Interviewer: A phenylalanine stands out at this site, among leucines, isoleucines and valines bordered by charged residues. The target is an M22 (O-sialoglycoprotein endopeptidase) family peptidase from the Terrabacteria group, possibly a single domain.

The target sequence is MYTLFIDTHYTELRLALFKNNEVWDQFIKCEGKHSEIFIPLLEELLEKNCVTFDDLSGIIIINGPGSFTGVRIGVVVSKLISYCKSVPLKVISYLQALALKYDNECLVGFKDRNGMFVGRFDKDHELIGDYFYLCNQELEDYPENIIEDEEINLDMVYQYLQNKSAVEPHFVKPIYVKKIEVDND

The starting 64-residue minibinder is ELEDELKEIVEEARDERDNLKDEKKDDDDDDDIFDDDLFIVRSIRERIKEEDLRKLKKKKEEEE

The two are predicted to dock like this:
């Protein structure tokens, strides 16, 4: 039985299969429009490994934050497969996935072209408050240290989620980060 | 149903995008959002149907 991992939150499209609690195979694509390459890559991954949707015992989805269209594609596919094939679905944000690598309370962020998505996590990797976004100028003046990262550890993500209950596909939604408003009043 | 849920996700994404990116416009992406989602949904459903048909055919052959 296999677990399918889907990450389409930003410019990198990553699909992976877990077998026997380990990464079995993966494809990473950094170029192309996600909506055009997602289905061919998914089919190639499954065909290469002789896996059907009935062979799936789980799905892990990165629900953002990130690009609107990218996050939505991954969320839509994961919900559809989970619903149609009764495959257990588990969710984690990209920032929480990064935070798993750090044992202390910290701010973790990943950059896009215009700034950085940021989250604060406690020592147990749980979000404190809300995710937020800092433009490049706000980053220059930000008073706290933010750990910039762009590489998740798939084995850590898998192990972390083993202790979490599957979620109903209906309740899985993309993370959209609110713009930080400058209050002059 | 599932299609209604997917429609809701797209509408929520559009609303949040407008709220967060008032200055940056990408008109081509806006026009294609629903078409891309529908293509993906159809593709996954077709794959599921194809797998189910192959499974039934294989089971019949093994019973003979």
């Amino acid at each position: 039985m296999y677990t399918l991992f889907i990450d389409t939150h930003y410019t990198e499209l990553r699909l992976a299969l877990f077998k026997n609690n380990e990464v079995w195979d993966q494809f990473i694509k950094c170029e192309g429009k996600h909506s055009e390459i997602f289905i061919p890559l998914l089919e190639e991954l499954l065909e290469k490994n002789c896996v059907t949707f009935d062979d799936l015992s789980g799905i892990i989805i990165i629900n953002g934050p990130g690009s609107f269209t990218g996050v939505r594609i991954g969320v839509v596919v994961s919900k559809l497969i989970s619903y149609c094939k009764s495959v257990p679905l588990k969710v984690i944000s990209y920032l929480q996935a990064l935070a798993l690598k750090y044992d202390n309370e910290c701010l973790v962020g990943f950059k896009d072209r215009n700034g950085m998505f940021v989250g604060r996590f406690d020592k147990d990797h749980e979000l404190i408050g809300d995710y937020f976004y800092l433009c490049n100028q706000e980053l220059e003046d930000y008073p706290e240290n933010i750990i910039e990262d762009e590489e998740i550890n798939l084995d850590m993500v898998y192990q972390y989620l083993q202790n979490k209950s599957a979620v109903e596909p209906h309740f899985v939604k993309p993370i959209y980060v609110k713009k930080i408003e400058v209050d002059n009043d | 149903e599932l299609e209604d849920e997917l429609k809701e996700i797209v509408e929520e994404a559009r609303d949040e995008r407008d709220n967060l990116k008032d200055e940056k416009k990408d008109d081509d992406d806006d026009d294609d959002i629903f078409d891309d989602d529908l293509f993906i949904v159809r593709s996954i459903r077709e794959r599921i149907k194809e797998e189910d048909l192959r499974k039934l055919k294989k089971k019949k052959e093994e019973e003979e």

What do your answers rest on?

Designer: Every structure and binding verdict is a prediction from a modelled interface, not a measurement. That phenylalanine is the target's Phe53, and the binder's second helix lies against it.

Interviewer: Briefly, what is the expected effect of the binder edits Glu12His/Ile44Asp/Glu51Tyr?

Designer: They are expected to diminish binding, and no reliable pose emerges. The binder's Ile44 normally rests against the target's Ile39, Phe53, Val77 and Leu80. Burying a charge there is probably costly, though the other edits also replace residues that make contacts.

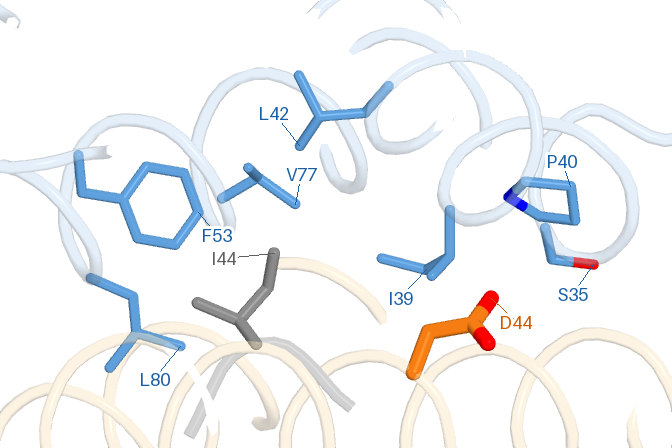
Ile44Asp, overlaid on the earlier pose near target Ile39, Phe53, Val77 and Leu80, with the old side chain gray, the new one orange and target residues blue. Throughout, dashed lines are the polar contacts of just the one model drawn; only those that persist from model to model count as bonds in the text.

Interviewer: I'm worried Glu1Asn/Val41Asp might wreck binding. Should I be?

Designer: Binding is predicted to worsen, with no dependable pose. The binder's Glu1 has no steady contact, whereas its Val41 touches target Leu80, so aspartate against that greasy side chain is the likelier cause.

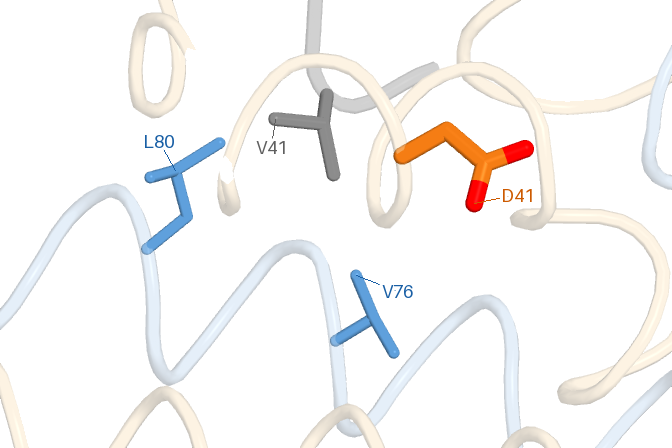
Val41Asp, overlaid on the earlier pose near target Val76 and Leu80.

Interviewer: Does Glu16Asp/Arg47Met disrupt association?

Designer: No, predicted association is promoted, and this becomes the working design. Binder position 16 stays against target Tyr176. Methionine gives up the arginine's salt bridge to target Glu47, but keeps Phe53 and adds Leu42 and Glu43. A flexible nonpolar chain plausibly suits that patch, although neither edit is isolated.

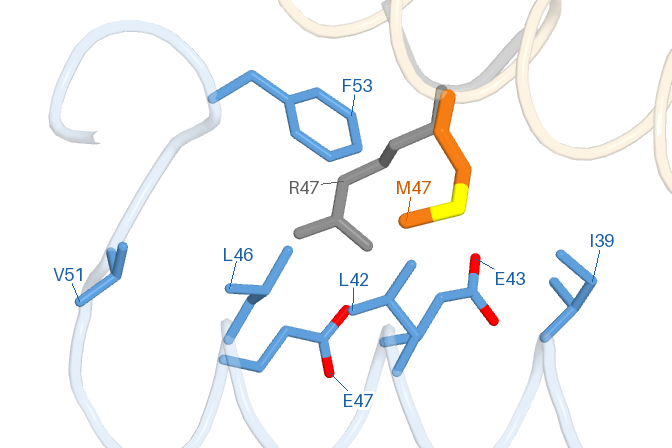
Arg47Met near target Leu42, Glu43, Glu47 and Phe53.

Interviewer: Does Arg45Tyr/Glu51Gln retain less affinity than the working design?

Designer: No, predicted affinity is about the same, so neither edit is kept. The tyrosine only grazes target Leu80. The glutamine still hydrogen-bonds to the backbone of target Phe53, while shedding both a salt bridge to Lys85 and a repulsion from Asp54, which may cancel.

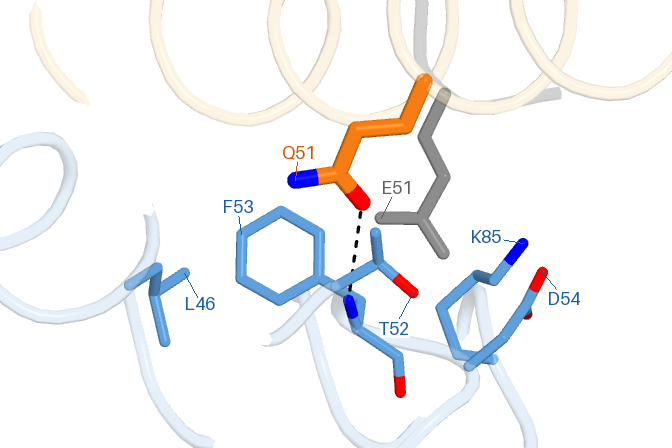
Glu51Gln near target Thr52, Phe53, Asp54 and Lys85.

Interviewer: What should Arg17Trp/Lys55His do?

Designer: It is expected to diminish binding. Tryptophan lies against target Phe68, as the arginine does. Histidine, mostly uncharged, loses the lysine's salt bridge to target Asp54, and binder Glu51 loses its bridge to Lys85. Those losses may explain the decline.

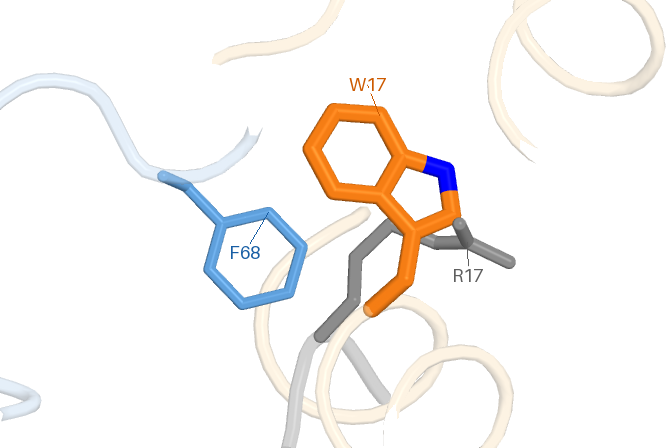
Arg17Trp beside target Phe68, with the old binder overlaid on the new pose.

Interviewer: Should I worry about Glu1Asp/Arg17Tyr/Ile48Pro?

Designer: Yes, binding is predicted to worsen greatly, and the pose is uncertain. Binder Ile48 normally nestles against target Phe53, Cys84 and Lys85. Proline lacks the backbone hydrogen a helix needs, making it my main suspect.

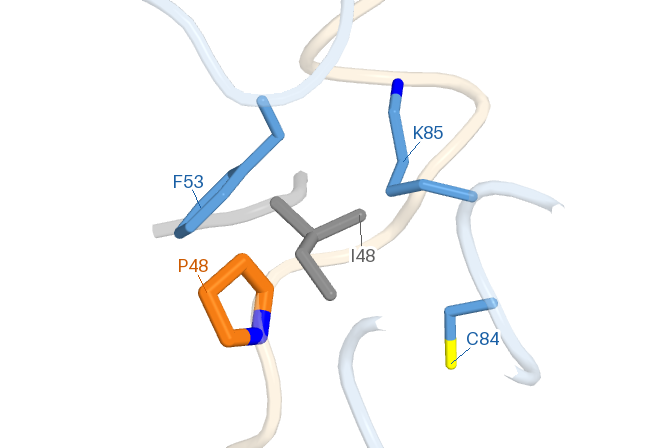
Ile48Pro, overlaid on the earlier pose near target Phe53, Cys84 and Lys85.

Interviewer: Does Glu1Gln/Ile33Met/Lys55Asp disrupt association?

Designer: Yes, predicted association is weaker, with no trustworthy pose. Binder Ile33 normally touches target Thr69 and Arg72, but the clearer chemical concern is position 55, where aspartate could turn attraction to target Asp54 into repulsion.

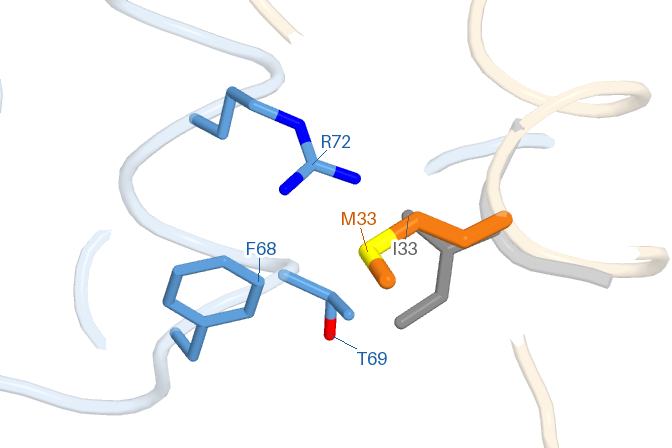
Ile33Met near target Phe68, Thr69 and Arg72.

Interviewer: Does Glu8Ser/Met47Gln/Glu51Asp retain less affinity?

Designer: Yes, far less is predicted, and the model settles on no pose. Glutamine brings a polar group to the patch around target Leu42 and Phe53. The shorter aspartate may miss the Phe53 backbone, and serine may miss His170. Any of these could contribute.

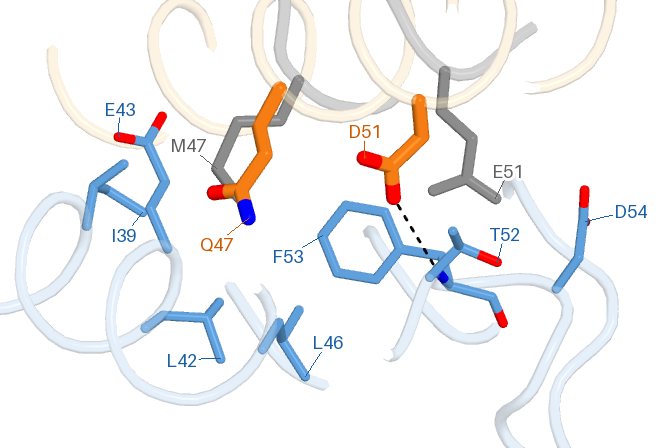
Met47Gln and Glu51Asp near target Leu42, Thr52, Phe53 and Asp54.

Interviewer: What is the expected effect of Ile9Gly/Ile48Phe?

Designer: Diminished binding, without a reliable pose. Glycine removes the side chain touching target Val76 and Lys79 and tends to loosen helices. Phenylalanine may also be too bulky between target Phe53 and Cys84.

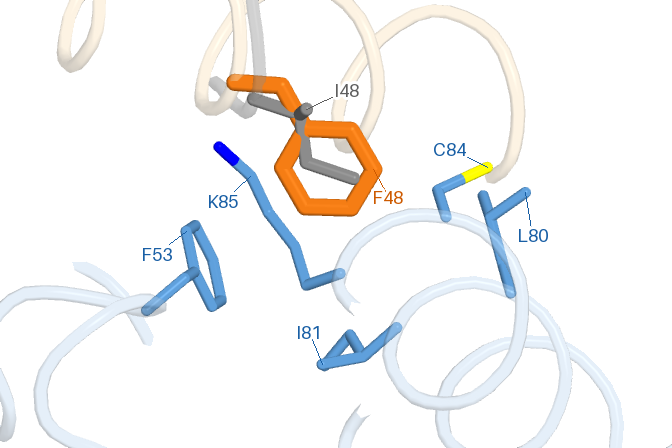
Ile48Phe near target Phe53, Cys84 and Lys85.

Interviewer: Could Ile33Lys/Val41Leu/Arg45Tyr wreck binding?

Designer: No, the prediction is that it enhances binding, so this is the new working design. The pose shifts. The longer binder Leu41 reaches target Val76 as well as Leu80, Tyr45 settles on Cys84, and Ala13 gains a backbone hydrogen bond to Tyr176. The binder's new Lys33 makes no steady contact. Broader nonpolar coverage may be the benefit, though the tyrosine brings no evident gain in its earlier pairing.

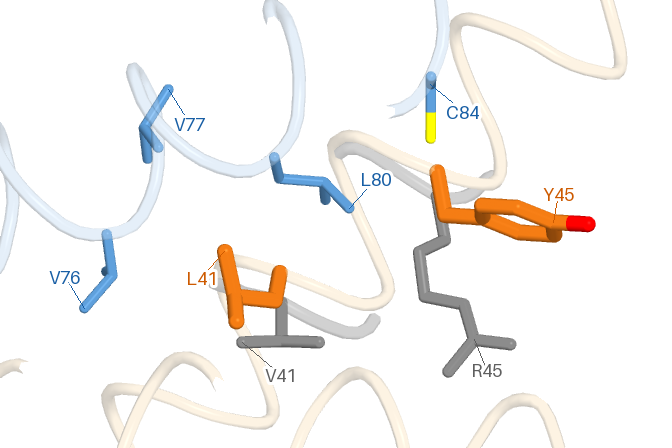
Val41Leu and Arg45Tyr near target Val76, Leu80 and Cys84.

Interviewer: Does Ala13Leu/Leu20Asn/Asp36Glu disrupt association?

Designer: Yes, association is predicted to suffer. Binder Leu13 touches target Val76 but forfeits the alanine's contacts with Arg72, Pro174 and Tyr176, perhaps because its bulk displaces the first helix. Binder Asn20 stays on Tyr176, and Glu36 gains a salt bridge to target Lys33, apparently not enough to compensate.

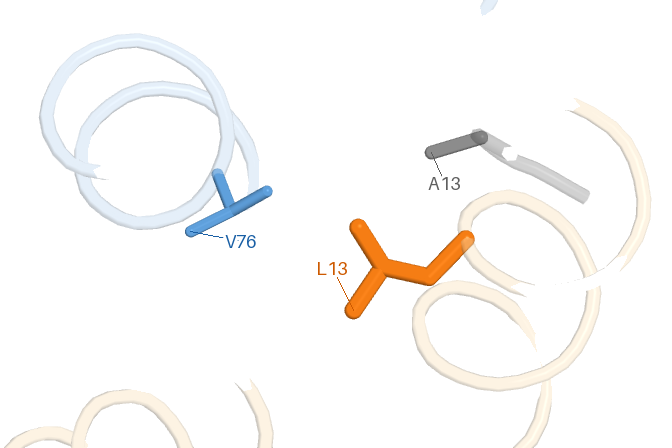
Ala13Leu beside target Val76, with the old binder overlaid on the new pose.

Interviewer: Does Asp16Ala/Ile44Leu/Lys55His retain less affinity?

Designer: Yes, the model gives it much less. Binder Ala16 still touches target Tyr176, and Leu44 keeps the isoleucine's partners while adding Phe53. The salt bridge to target Asp54 becomes a hydrogen bond, and binder Ala13 loses its bond to Tyr176. The contacts don't fully explain so large a drop.

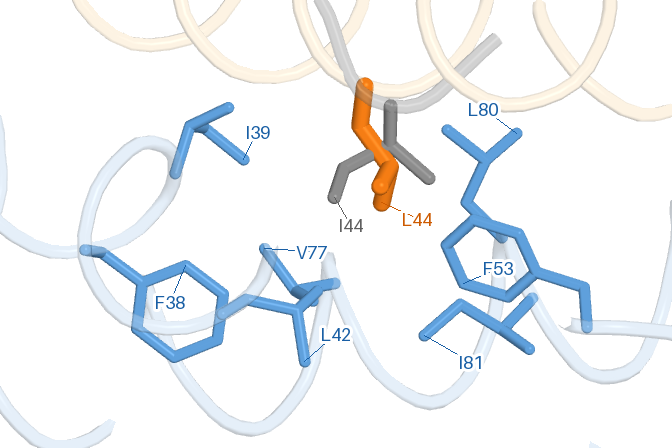
Ile44Leu near target Ile39, Phe53, Val77, Leu80 and Ile81.

Interviewer: In short, what should Glu12His/Leu20Trp/Lys55Asn do?

Designer: It is expected to diminish binding. Histidine stays on target His170 but loses the salt bridge to Lys79, and asparagine loses the one to Asp54. Tryptophan leaves target Tyr176 for Phe68, Arg72 and Pro174, which seemingly fails to repay the lost charge pairs.

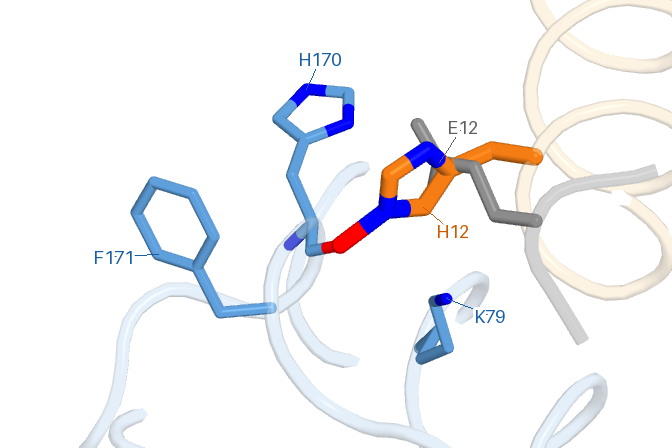
Glu12His near target Lys79 and His170.

Interviewer: Should Arg14Glu/Leu41Met/Lys55Glu worry me?

Designer: Yes, predicted binding worsens sharply. Binder Glu14 has no steady contact, while Met41 keeps target Val76 and Leu80. Binder Glu55 only brushes target Asp54, with a like charge replacing the salt bridge. That reversal is a plausible contributor.

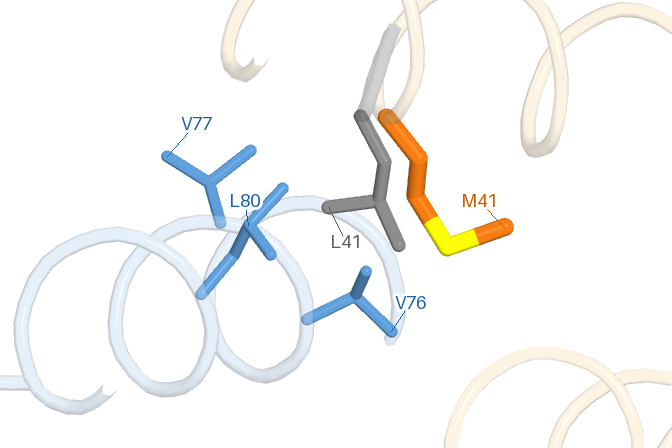
Leu41Met near target Val76, Val77 and Leu80.

Interviewer: Does Arg14Leu/Ile40Val/Glu51Gln disrupt association?

Designer: No, the model has it promoting association, and all the edits are kept. The smaller binder Val40 holds target Ser35 and Ile39 and adds Ile73. Binder Gln51 preserves the bond to the Phe53 backbone, and Asp15 gains a backbone hydrogen bond to Tyr176. Leucine removes a positive charge beside target Arg72, but so does glutamate in the previous mutant, so that relief alone guarantees nothing.

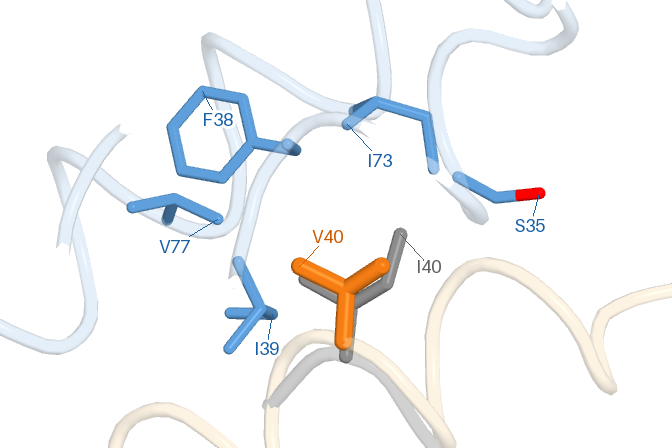
Ile40Val near target Ser35, Ile39 and Ile73.

Interviewer: Which design comes out best?

Designer: That one, with a confidently modelled interface and far better predicted binding than the start. It carries Arg14Leu/Glu16Asp/Ile33Lys/Ile40Val/Val41Leu/Arg45Tyr/Arg47Met/Glu51Gln.

Its sequence is ELEDELKEIVEEALDDRDNLKDEKKDDDDDDDKFDDDLFVLRSIYEMIKEQDLRKLKKKKEEEE

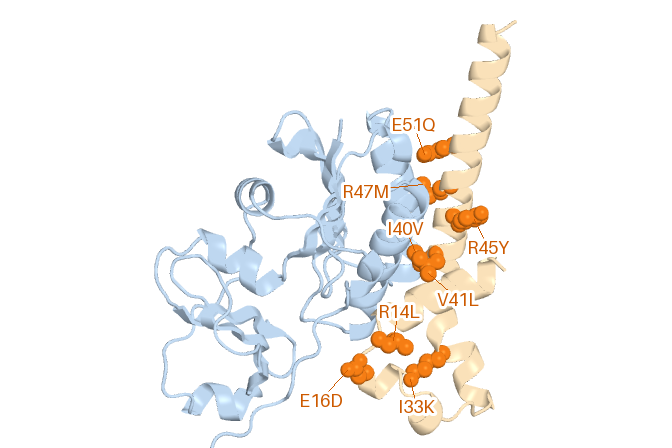
The final complex, with the target pale blue, the binder pale orange and side chains that differ from the start as orange spheres.

Interviewer: So what does this target want?

Designer: The predictions favor a nonpolar binder face, with Ile9, Val40, Leu41, Ile44, Met47 and Ile48 covering the target's Ile39, Leu42, Phe53, Val76, Val77 and Leu80, and Tyr45 on Cys84. Around it, they favor a small residue at binder position 13 near target Tyr176, and glutamine or glutamate at 51 to reach the Phe53 backbone. Charges should complement the rim: binder Glu12 with target Lys79, Asp37 with Arg72, and Lys55 with Asp54.

They disfavor aspartate on the nonpolar face, proline or glycine at helical contacts, and replacing binder Lys55. Even leucine at 44 appears in a much poorer mutant. Since edits always come in groups, each single-position preference remains an inference.